The target is a helix-turn-helix transcriptional regulator from Psychrosphaera.

Target sequence: MMLLINPDHLSKREKEVYSHIIQGRSQKEIADKLYICIRTVKFHCGNIYQKLKVKNKIDLIKQINLMEQSDIKQIRIAESGPKFR

Starting nanobody, numbered sequentially along the chain: QVQLVETGGGLVQTGGSLRLSCKASGRIDFLFSTGWFRQAPGKERDFVAKIFTASGRTTYADSVKGRFTISRDNASNMVYLLMNNLKPEDTAVYYCAARDIFTTSRSGEEAYNYWGQGTQVTVSS

Co-folded model of the target and the binder:
């Protein structure tokens, strides 16, 4: 598998924060949605980036885009067989 | 933790159209992709179309490109499959399926954690 990150190691709270990050929400929006302070959101983001082995939000989004491209390539390879045409 | 319910299947004549709907509920914020698969009698289950949660990009099997359109309505958590110019070869049970973002070691059909009950589409000659 070409996946470069493994979100299974995230805690429940980290998964909640992660879902908001990939939806494009700012740290302030995440804090408001989860009813926690911005400092706590920053702490969770740091843990998320460390556990997923990405540098920051930009790098995380880049890795998700790579996962999508890899998944697209896998579908195209599976469909090249005679049973689809 | 994710429930998928399909509707919209039925009987249609060759050249006709149908729209399948998939209602997703539960912890849907963690989905990586949602899509459609189909299984004809005596055949393996085949990929039809999918849409990525983050980007909204779509992917189609070659056999349905130009005829089928997958779309998503985020307000209602609905994923649709609009099927135009239907052929008898499209006859199958159609399944809505979803892959969460936490599935890292699987690909293809095996990557999909959540499945609907299936809806029958029959295209008559």
């Amino acid at each position: 598998m070409m996946l470069l990150i493994n979100p299974d190691h995230l805690s429940k709270r980290e998964k909640e924060v992660y879902s908001h990050i990939i939806q494009g929400r700012s740290q302030k929006e995440i804090a408001d949605k989860l009813y926690i302070c911005i400092r706590t959101v920053k702490f969770h983001c740091g843990n998320i980036y460390q556990k997923l082995k990405v540098k920051n939000k930009i790098d995380l989004i880049k890795q998700i885009n790579l996962m999508e491209q890899s998944d697209i390539k896998q579908i195209r390879i599976a469909e090249s067989g005679p049973k689809f045409r | 933790q994710v429930q998928l319910v399909e509707t919209g299947g039925g009987l249609v004549q060759t050249g006709g159209s149908l729209r399948l709907s998939c209602k997703a509920s539960g912890r849907i914020d963690f989905l990586f992709s949602t899509g459609w698969f189909r299984q004809a009698p005596g055949k393996e289950r085949d990929f039809v179309a999918k849409i990525f949660t983050a980007s909204g990009r779509t992917t189609y099997a070659d056999s349905v490109k130009g005829r089928f359109t997958i779309s998503r309505d985020n307000a209602s958590n609905m994923v649709y499959l609009l099927m135009n110019n239907l052929k008898p070869e499209d006859t199958a049970v159609y399944y809505c399926a979803a892959r969460d973002i936490f599935t890292t070691s699987r690909s293809g059909e095996e990557a999909y954690n959540y499945w609907g009950q299936g809806t029958q589409v029959t295209v008559s000659s």

All structures here are computed rather than measured, so every effect on binding is a prediction.

The first variant changes binder Phe30 to Leu and Arg106 to Thr. Phe30, in CDR1, lies against target Lys15 and Ser19, while Arg106, in CDR3, has no steady partner. Affinity is expected to stay about the same, so the starting design remains the parent, the best design so far. Leucine keeps only the Lys15 contact and Thr106 grazes target Gln74, suggesting that a ring at position 30 is not essential.

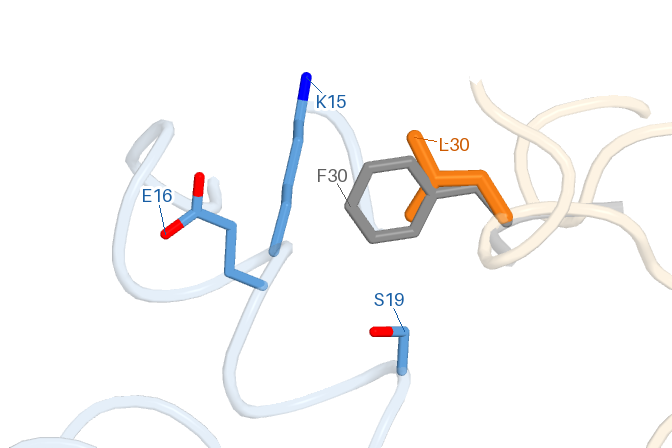
Binder Phe30 to Leu near target Lys15, Glu16 and Ser19, with the old side chain gray, the new one orange and target residues blue. Each close-up shows one of several predicted models, with close polar atoms joined by dashes; the discussion ignores those that don't recur across predictions.

The next replacements are Phe30 to Tyr and Asp29 to Ser, where the aspartate only brushes target Ser19, Ile22 and Gln23. The pair is expected to leave affinity essentially unchanged, and the parent stands. Ser29 hydrogen-bonds to target Ser19, and Tyr30 keeps the old packing while bonding to the backbone of target Glu16. Such bonds may merely replace bonds to water.

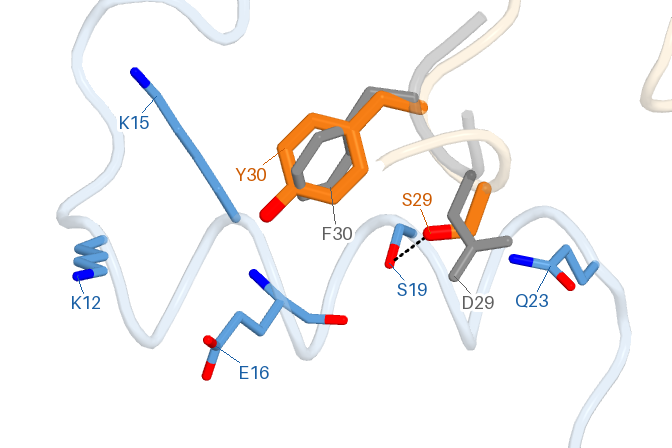
Asp29 to Ser and Phe30 to Tyr near target Lys15, Glu16 and Ser19.

Phe30 to Tyr is now paired with Phe52 to Asn. Phe52, in CDR2, rests on a target helix at Glu68, Asp71 and Ile72. This variant is expected to reduce affinity and is dropped. It yields no reliable model of the complex. Since Tyr30 was just tolerated, suspicion falls on the small, polar asparagine, which cannot cover the helix as a ring does.

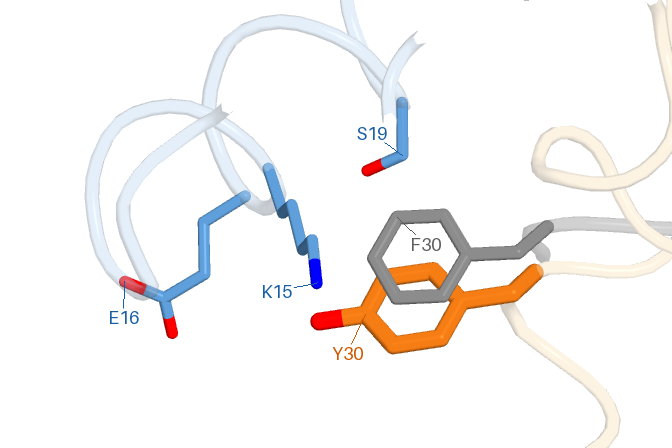
Phe30 to Tyr near target Lys15, Glu16 and Ser19.

Another variant combines Phe52 to Asn with Phe102 to Tyr and Thr104 to Gly. In CDR3, Phe102 contacts target Pro7 and Lys15, and Thr104 contacts target Leu3. The combination is expected to reduce affinity, so the parent stays. Again the binding orientation is uncertain. Asn52 is the common factor, although the CDR3 replacements may contribute.

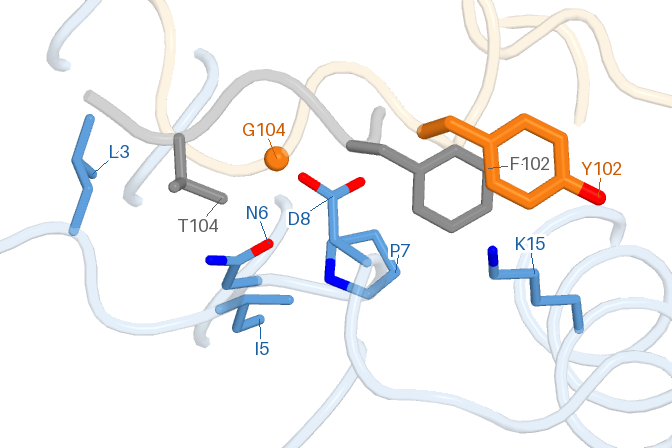
Phe102 to Tyr and Thr104 to Gly near target Leu3, Pro7 and Lys15.

Phe52 to Ile comes with Ala54 to Gly, Ser105 to Pro and Arg106 to Gly. Apart from Phe52, these residues make little contact: Ala54 skims target Ile22, Ile64 and Glu68, and Ser105 skims target Leu3. The set is expected to reduce affinity and is discarded. No dependable complex emerges. Hydrophobicity alone may not suffice at position 52, but the glycines and proline could also disturb the loops.

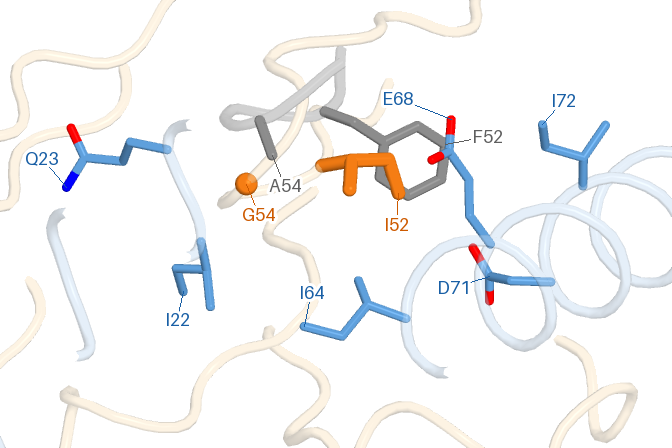
Phe52 to Ile and Ala54 to Gly near target Ile22, Glu68, Asp71 and Ile72.

Asp29 to Ser returns alongside Thr59 to Ile, at a CDR2 position that just reaches target Ile72 and Ile75. This variant is expected to enhance affinity and becomes the parent. Ile59 packs against both isoleucines, while Ser29 makes only glancing contacts. Binder Ser55 gains a backbone hydrogen bond to target Glu68, and binder Asp62 loses one to target Glu79. Better coverage of the nonpolar patch is the likeliest benefit, though it is not isolated.

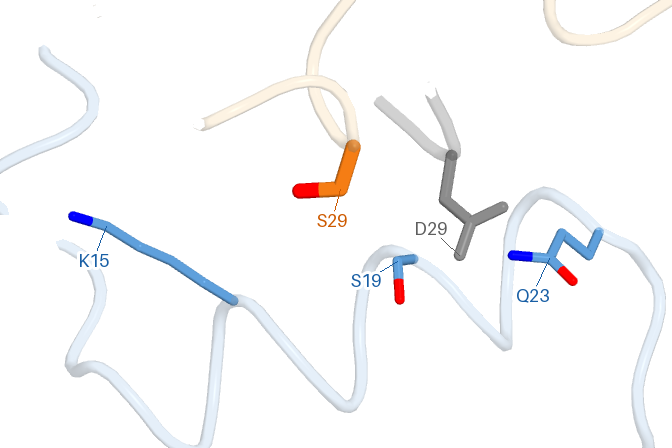
Asp29 to Ser near target Lys15, Ser19 and Gln23.

In CDR2, the next variant changes Phe52 to Tyr, over target Glu68, Asp71 and Ile72, and Thr53 to Val, at the edge of target Ile22. These replacements are expected to enhance affinity, and both are carried forward. Tyr52 keeps the ring's packing and adds a hydrogen bond to target Asp71, while Val53 still scarcely meets the target. Tyrosine plausibly suits a surface that mixes hydrocarbon with carboxylates.

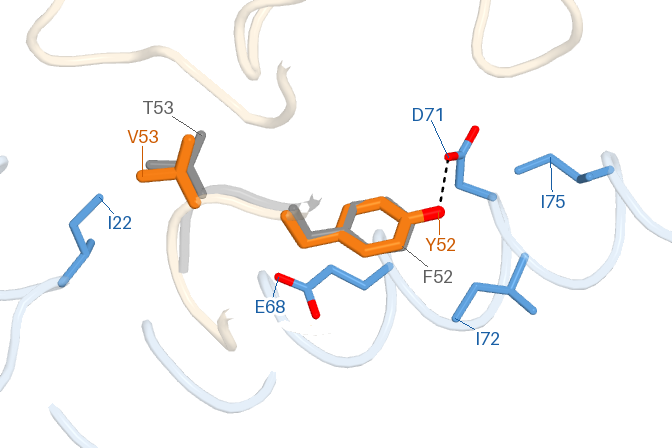
Phe52 to Tyr and Thr53 to Val near target Ile22, Glu68, Asp71 and Ile72.

Ser29 to Leu and Ile59 to Thr are tested with Thr103 to Ser and Glu109 to Leu. Ser29 now lies against target Lys15 and Ile59 against target Ile72 and Ile75; the other two have no lasting contact. The variant is expected to reduce affinity and is set aside. Leu29 moves to target Ser19, and Thr59 loses Ile75, consistent with a preference for the larger nonpolar side chain there.

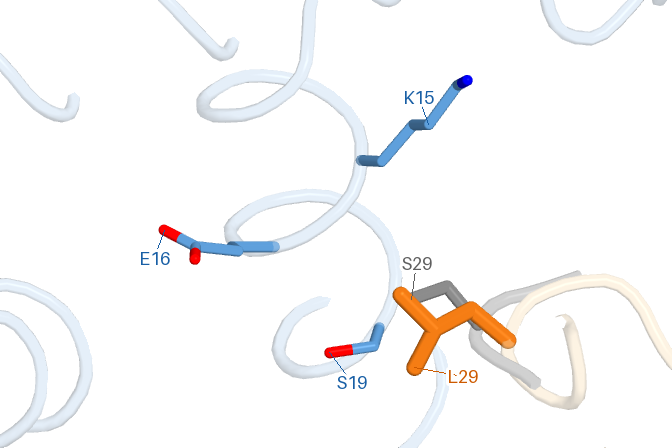
Ser29 to Leu near target Lys15, Glu16 and Ser19.

Next come Ser55 to Thr and Phe102 to Tyr. Ser55 bonds to target Glu68 through both side chain and backbone, and Phe102 currently touches target Ile5 and Pro7. Together they are expected to reduce affinity, leaving the parent in place. The binder shifts: Thr55 loses the backbone bond, and Tyr102 trades Ile5 for packing and hydrogen bonds with target Asp8. The new contacts apparently fail to repay what is lost.

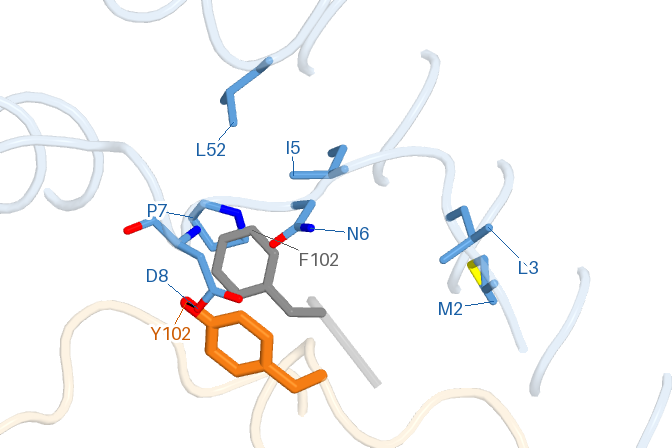
Phe102 to Tyr near target Ile5, Pro7 and Asp8.

The following variant makes Phe32 to Glu, Ala54 to Thr and Ser55 to Lys. Phe32, in CDR1, covers target Met67, Glu68 and Asp71, Ala54 is peripheral, and Ser55 bonds to target Glu68. It is expected to reduce affinity sharply and is rejected. The complex cannot be modeled with confidence. Plausible causes are a carboxylate placed beside two target acids and the loss of the serine's close fit.

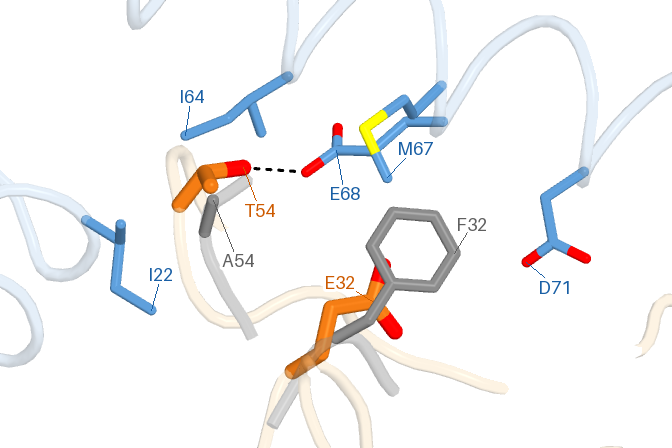
Phe32 to Glu and Ala54 to Thr near target Ile22, Met67, Glu68 and Asp71.

Tyr52 to Asn is combined with Ile59 to Val, Arg99 to Tyr and Ser107 to Thr. Tyr52 and Ile59 cover the target helix from Glu68 to Ile75, Arg99 in CDR3 forms a salt bridge with target Asp71, and Ser107 grazes target Gln74. This set is expected to reduce affinity greatly, and the parent is retained. No trustworthy orientation is found, perhaps because two partners of Asp71 disappear at once.

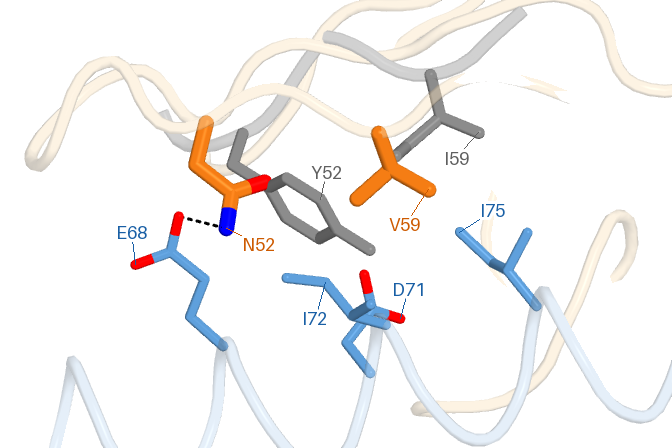
Tyr52 to Asn and Ile59 to Val near target Glu68, Asp71, Ile72 and Ile75.

Leu31 to Ala and Ser33 to Asp alter CDR1 residues without steady contacts, and Ile101 to Val shortens a CDR3 residue resting on target Tyr18. The variant is expected to enhance affinity substantially and becomes the parent. The binder repositions, with Ala31 touching target Ser19 and Gln23 and bonding to Ser19 through its backbone. Val101 reaches target Ile22 as well as Tyr18, while Asp33 has no steady partner. Smaller side chains may let the loops settle closer to this helix.

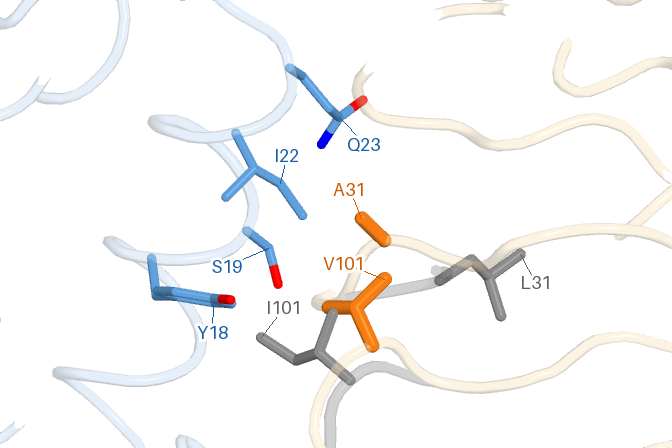
Leu31 to Ala and Ile101 to Val near target Tyr18, Ser19, Ile22 and Gln23, with the old binder laid onto the new pose.

Ser29 to Asp, Ala31 to Leu, Tyr52 to Phe and Val101 to Ile restore starting residues. The outgoing side chains contact, respectively, target Glu16, Ser19 and Gln23, the helix around Asp71, and Tyr18 and Ile22. The reversal is expected to reduce affinity markedly and is not kept. Asp29 disengages, Leu31 loses the Ser19 hydrogen bond, Phe52 loses the Asp71 bond, and Ile101 loses Ile22. Binder Asp33 also sits near the like charge of target Asp71, so several penalties probably add up.

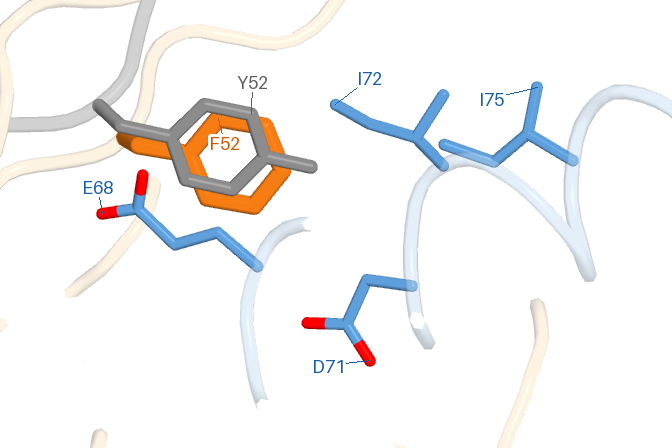
Tyr52 to Phe near target Glu68, Asp71 and Ile72.

Another variant introduces Phe30 to His, Tyr52 to His, Thr103 to Pro and Ser107 to Pro. Phe30 now lies on target Lys15 and Glu16, Tyr52 spans target Glu68 to Ile72, and the other two lightly touch target Asp8 and Gln74. It is expected to reduce affinity steeply, so the parent holds. In a shifted complex the prolines find new contacts, but His30 hardly touches the target, His52 keeps only Glu68, and binder Ala31 loses its hydrogen bond. The smaller, more polar rings seem poor substitutes.

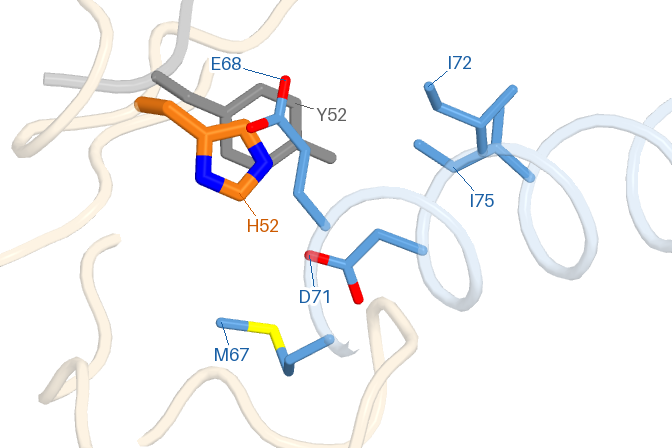
Tyr52 to His near target Glu68, Asp71 and Ile72.

Ser29 to Ile, Phe30 to Tyr, Ser55 to Ala and Val101 to Leu follow. The first two positions contact target Glu16, Phe30 also meets target Lys15, Ser55 bonds to target Glu68, and Val101 touches target Tyr18 and Ile22. This variant is expected to reduce affinity severely and is abandoned. The binder moves, Ile29 makes no steady contact, Ala55 lacks the bonding hydroxyl, and Leu101 exchanges Ile22 for target Ile5 and Met67. Binder Ala31 leaves target Ser19, possibly displaced by the added bulk.

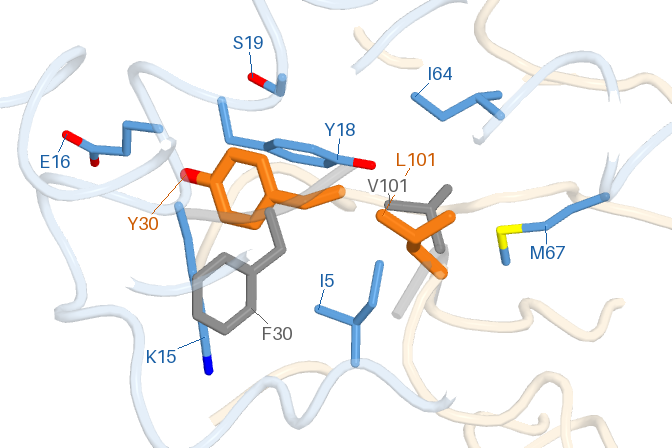
Phe30 to Tyr and Val101 to Leu near target Lys15, Tyr18 and Met67, with the old binder laid onto the new pose.

In CDR3, Phe102 to Asn is paired with Ser107 to Gln. Phe102 contacts target Pro7, Lys15 and Tyr18 and shares a backbone bond with target Asp8, while Ser107 skims target Gln74. Affinity is expected to change little, and the parent is kept. Asn102 hydrogen-bonds to target Ser19 and the Lys15 backbone, Gln107 packs against Gln74, and binder Thr104 bonds to target Asn6 and Asp8. These gains may offset the lost ring and the lost salt bridge from binder Arg99 to target Asp71.

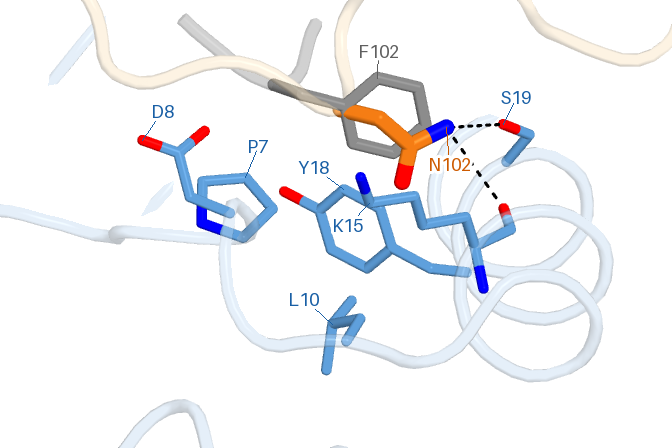
Phe102 to Asn near target Pro7, Lys15, Tyr18 and Ser19.

Phe30 to Tyr, over target Lys15 and Glu16, is next joined by Thr58 to Ile, Asp100 to Ser and Asn113 to Ser, all at positions without steady contacts. The variant is expected to enhance affinity and is adopted. Tyr30 keeps the same partners, and the other three still do not engage the target. Binder Phe102 gains packing on target Asp8, while binder Ala31 loses target Gln23. The contacts do not explain the result.

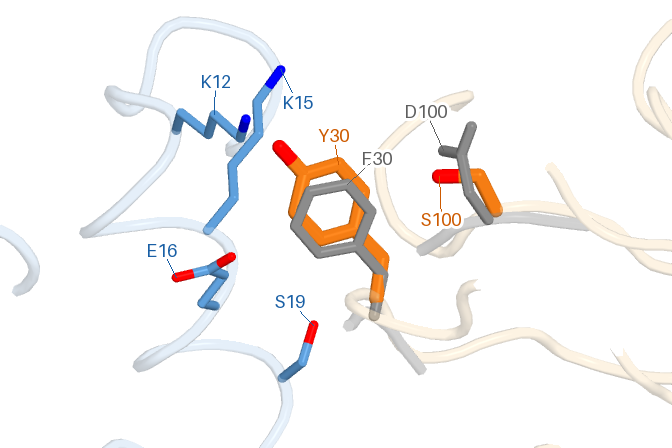
Phe30 to Tyr and Asp100 to Ser near target Lys15, Glu16 and Ser19.

This variant is the best overall, with a confidently modeled interface and much higher predicted affinity than the starting design.

Final sequence: QVQLVETGGGLVQTGGSLRLSCKASGRISYAFDTGWFRQAPGKERDFVAKIYVASGRIIYADSVKGRFTISRDNASNMVYLLMNNLKPEDTAVYYCAARSVFTTSRSGEEAYSYWGQGTQVTVSS

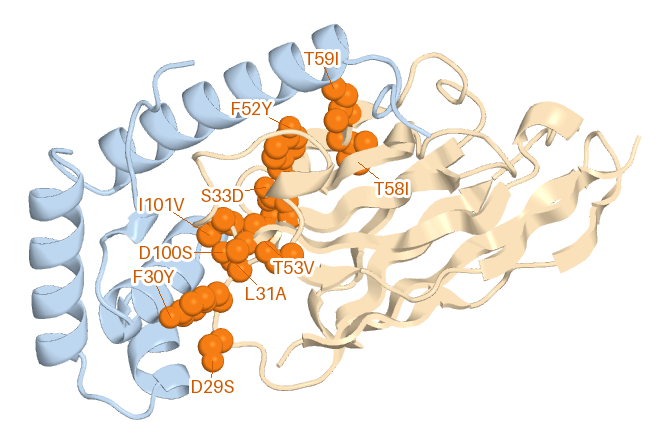
The final complex, with the target pale blue, the binder pale orange and side chains that differ from the start as orange spheres.

Against the target helix bearing Glu68 and Asp71, the predictions favor tyrosine at binder position 52, offering both a broad ring and a hydrogen-bond donor. Binder Lys50, Arg57 and Arg99 complement these acids, Ser55 bonds to Glu68, and Ile59 and Phe47 cover the adjoining target isoleucines. Against target Tyr18, Ser19 and Ile22, they favor compact side chains, binder Ala31 and Val101, with the Ala31 backbone bonding to Ser19. Binder positions 30 and 102 carry aromatic rings but appear more tolerant.

The predictions disfavor asparagine, histidine or isoleucine at position 52, extra bulk at 31 and 101, loss of serine at 55, and acidic residues facing target Glu68 and Asp71. Because every variant combines several replacements, these preferences remain inferences from the overall pattern.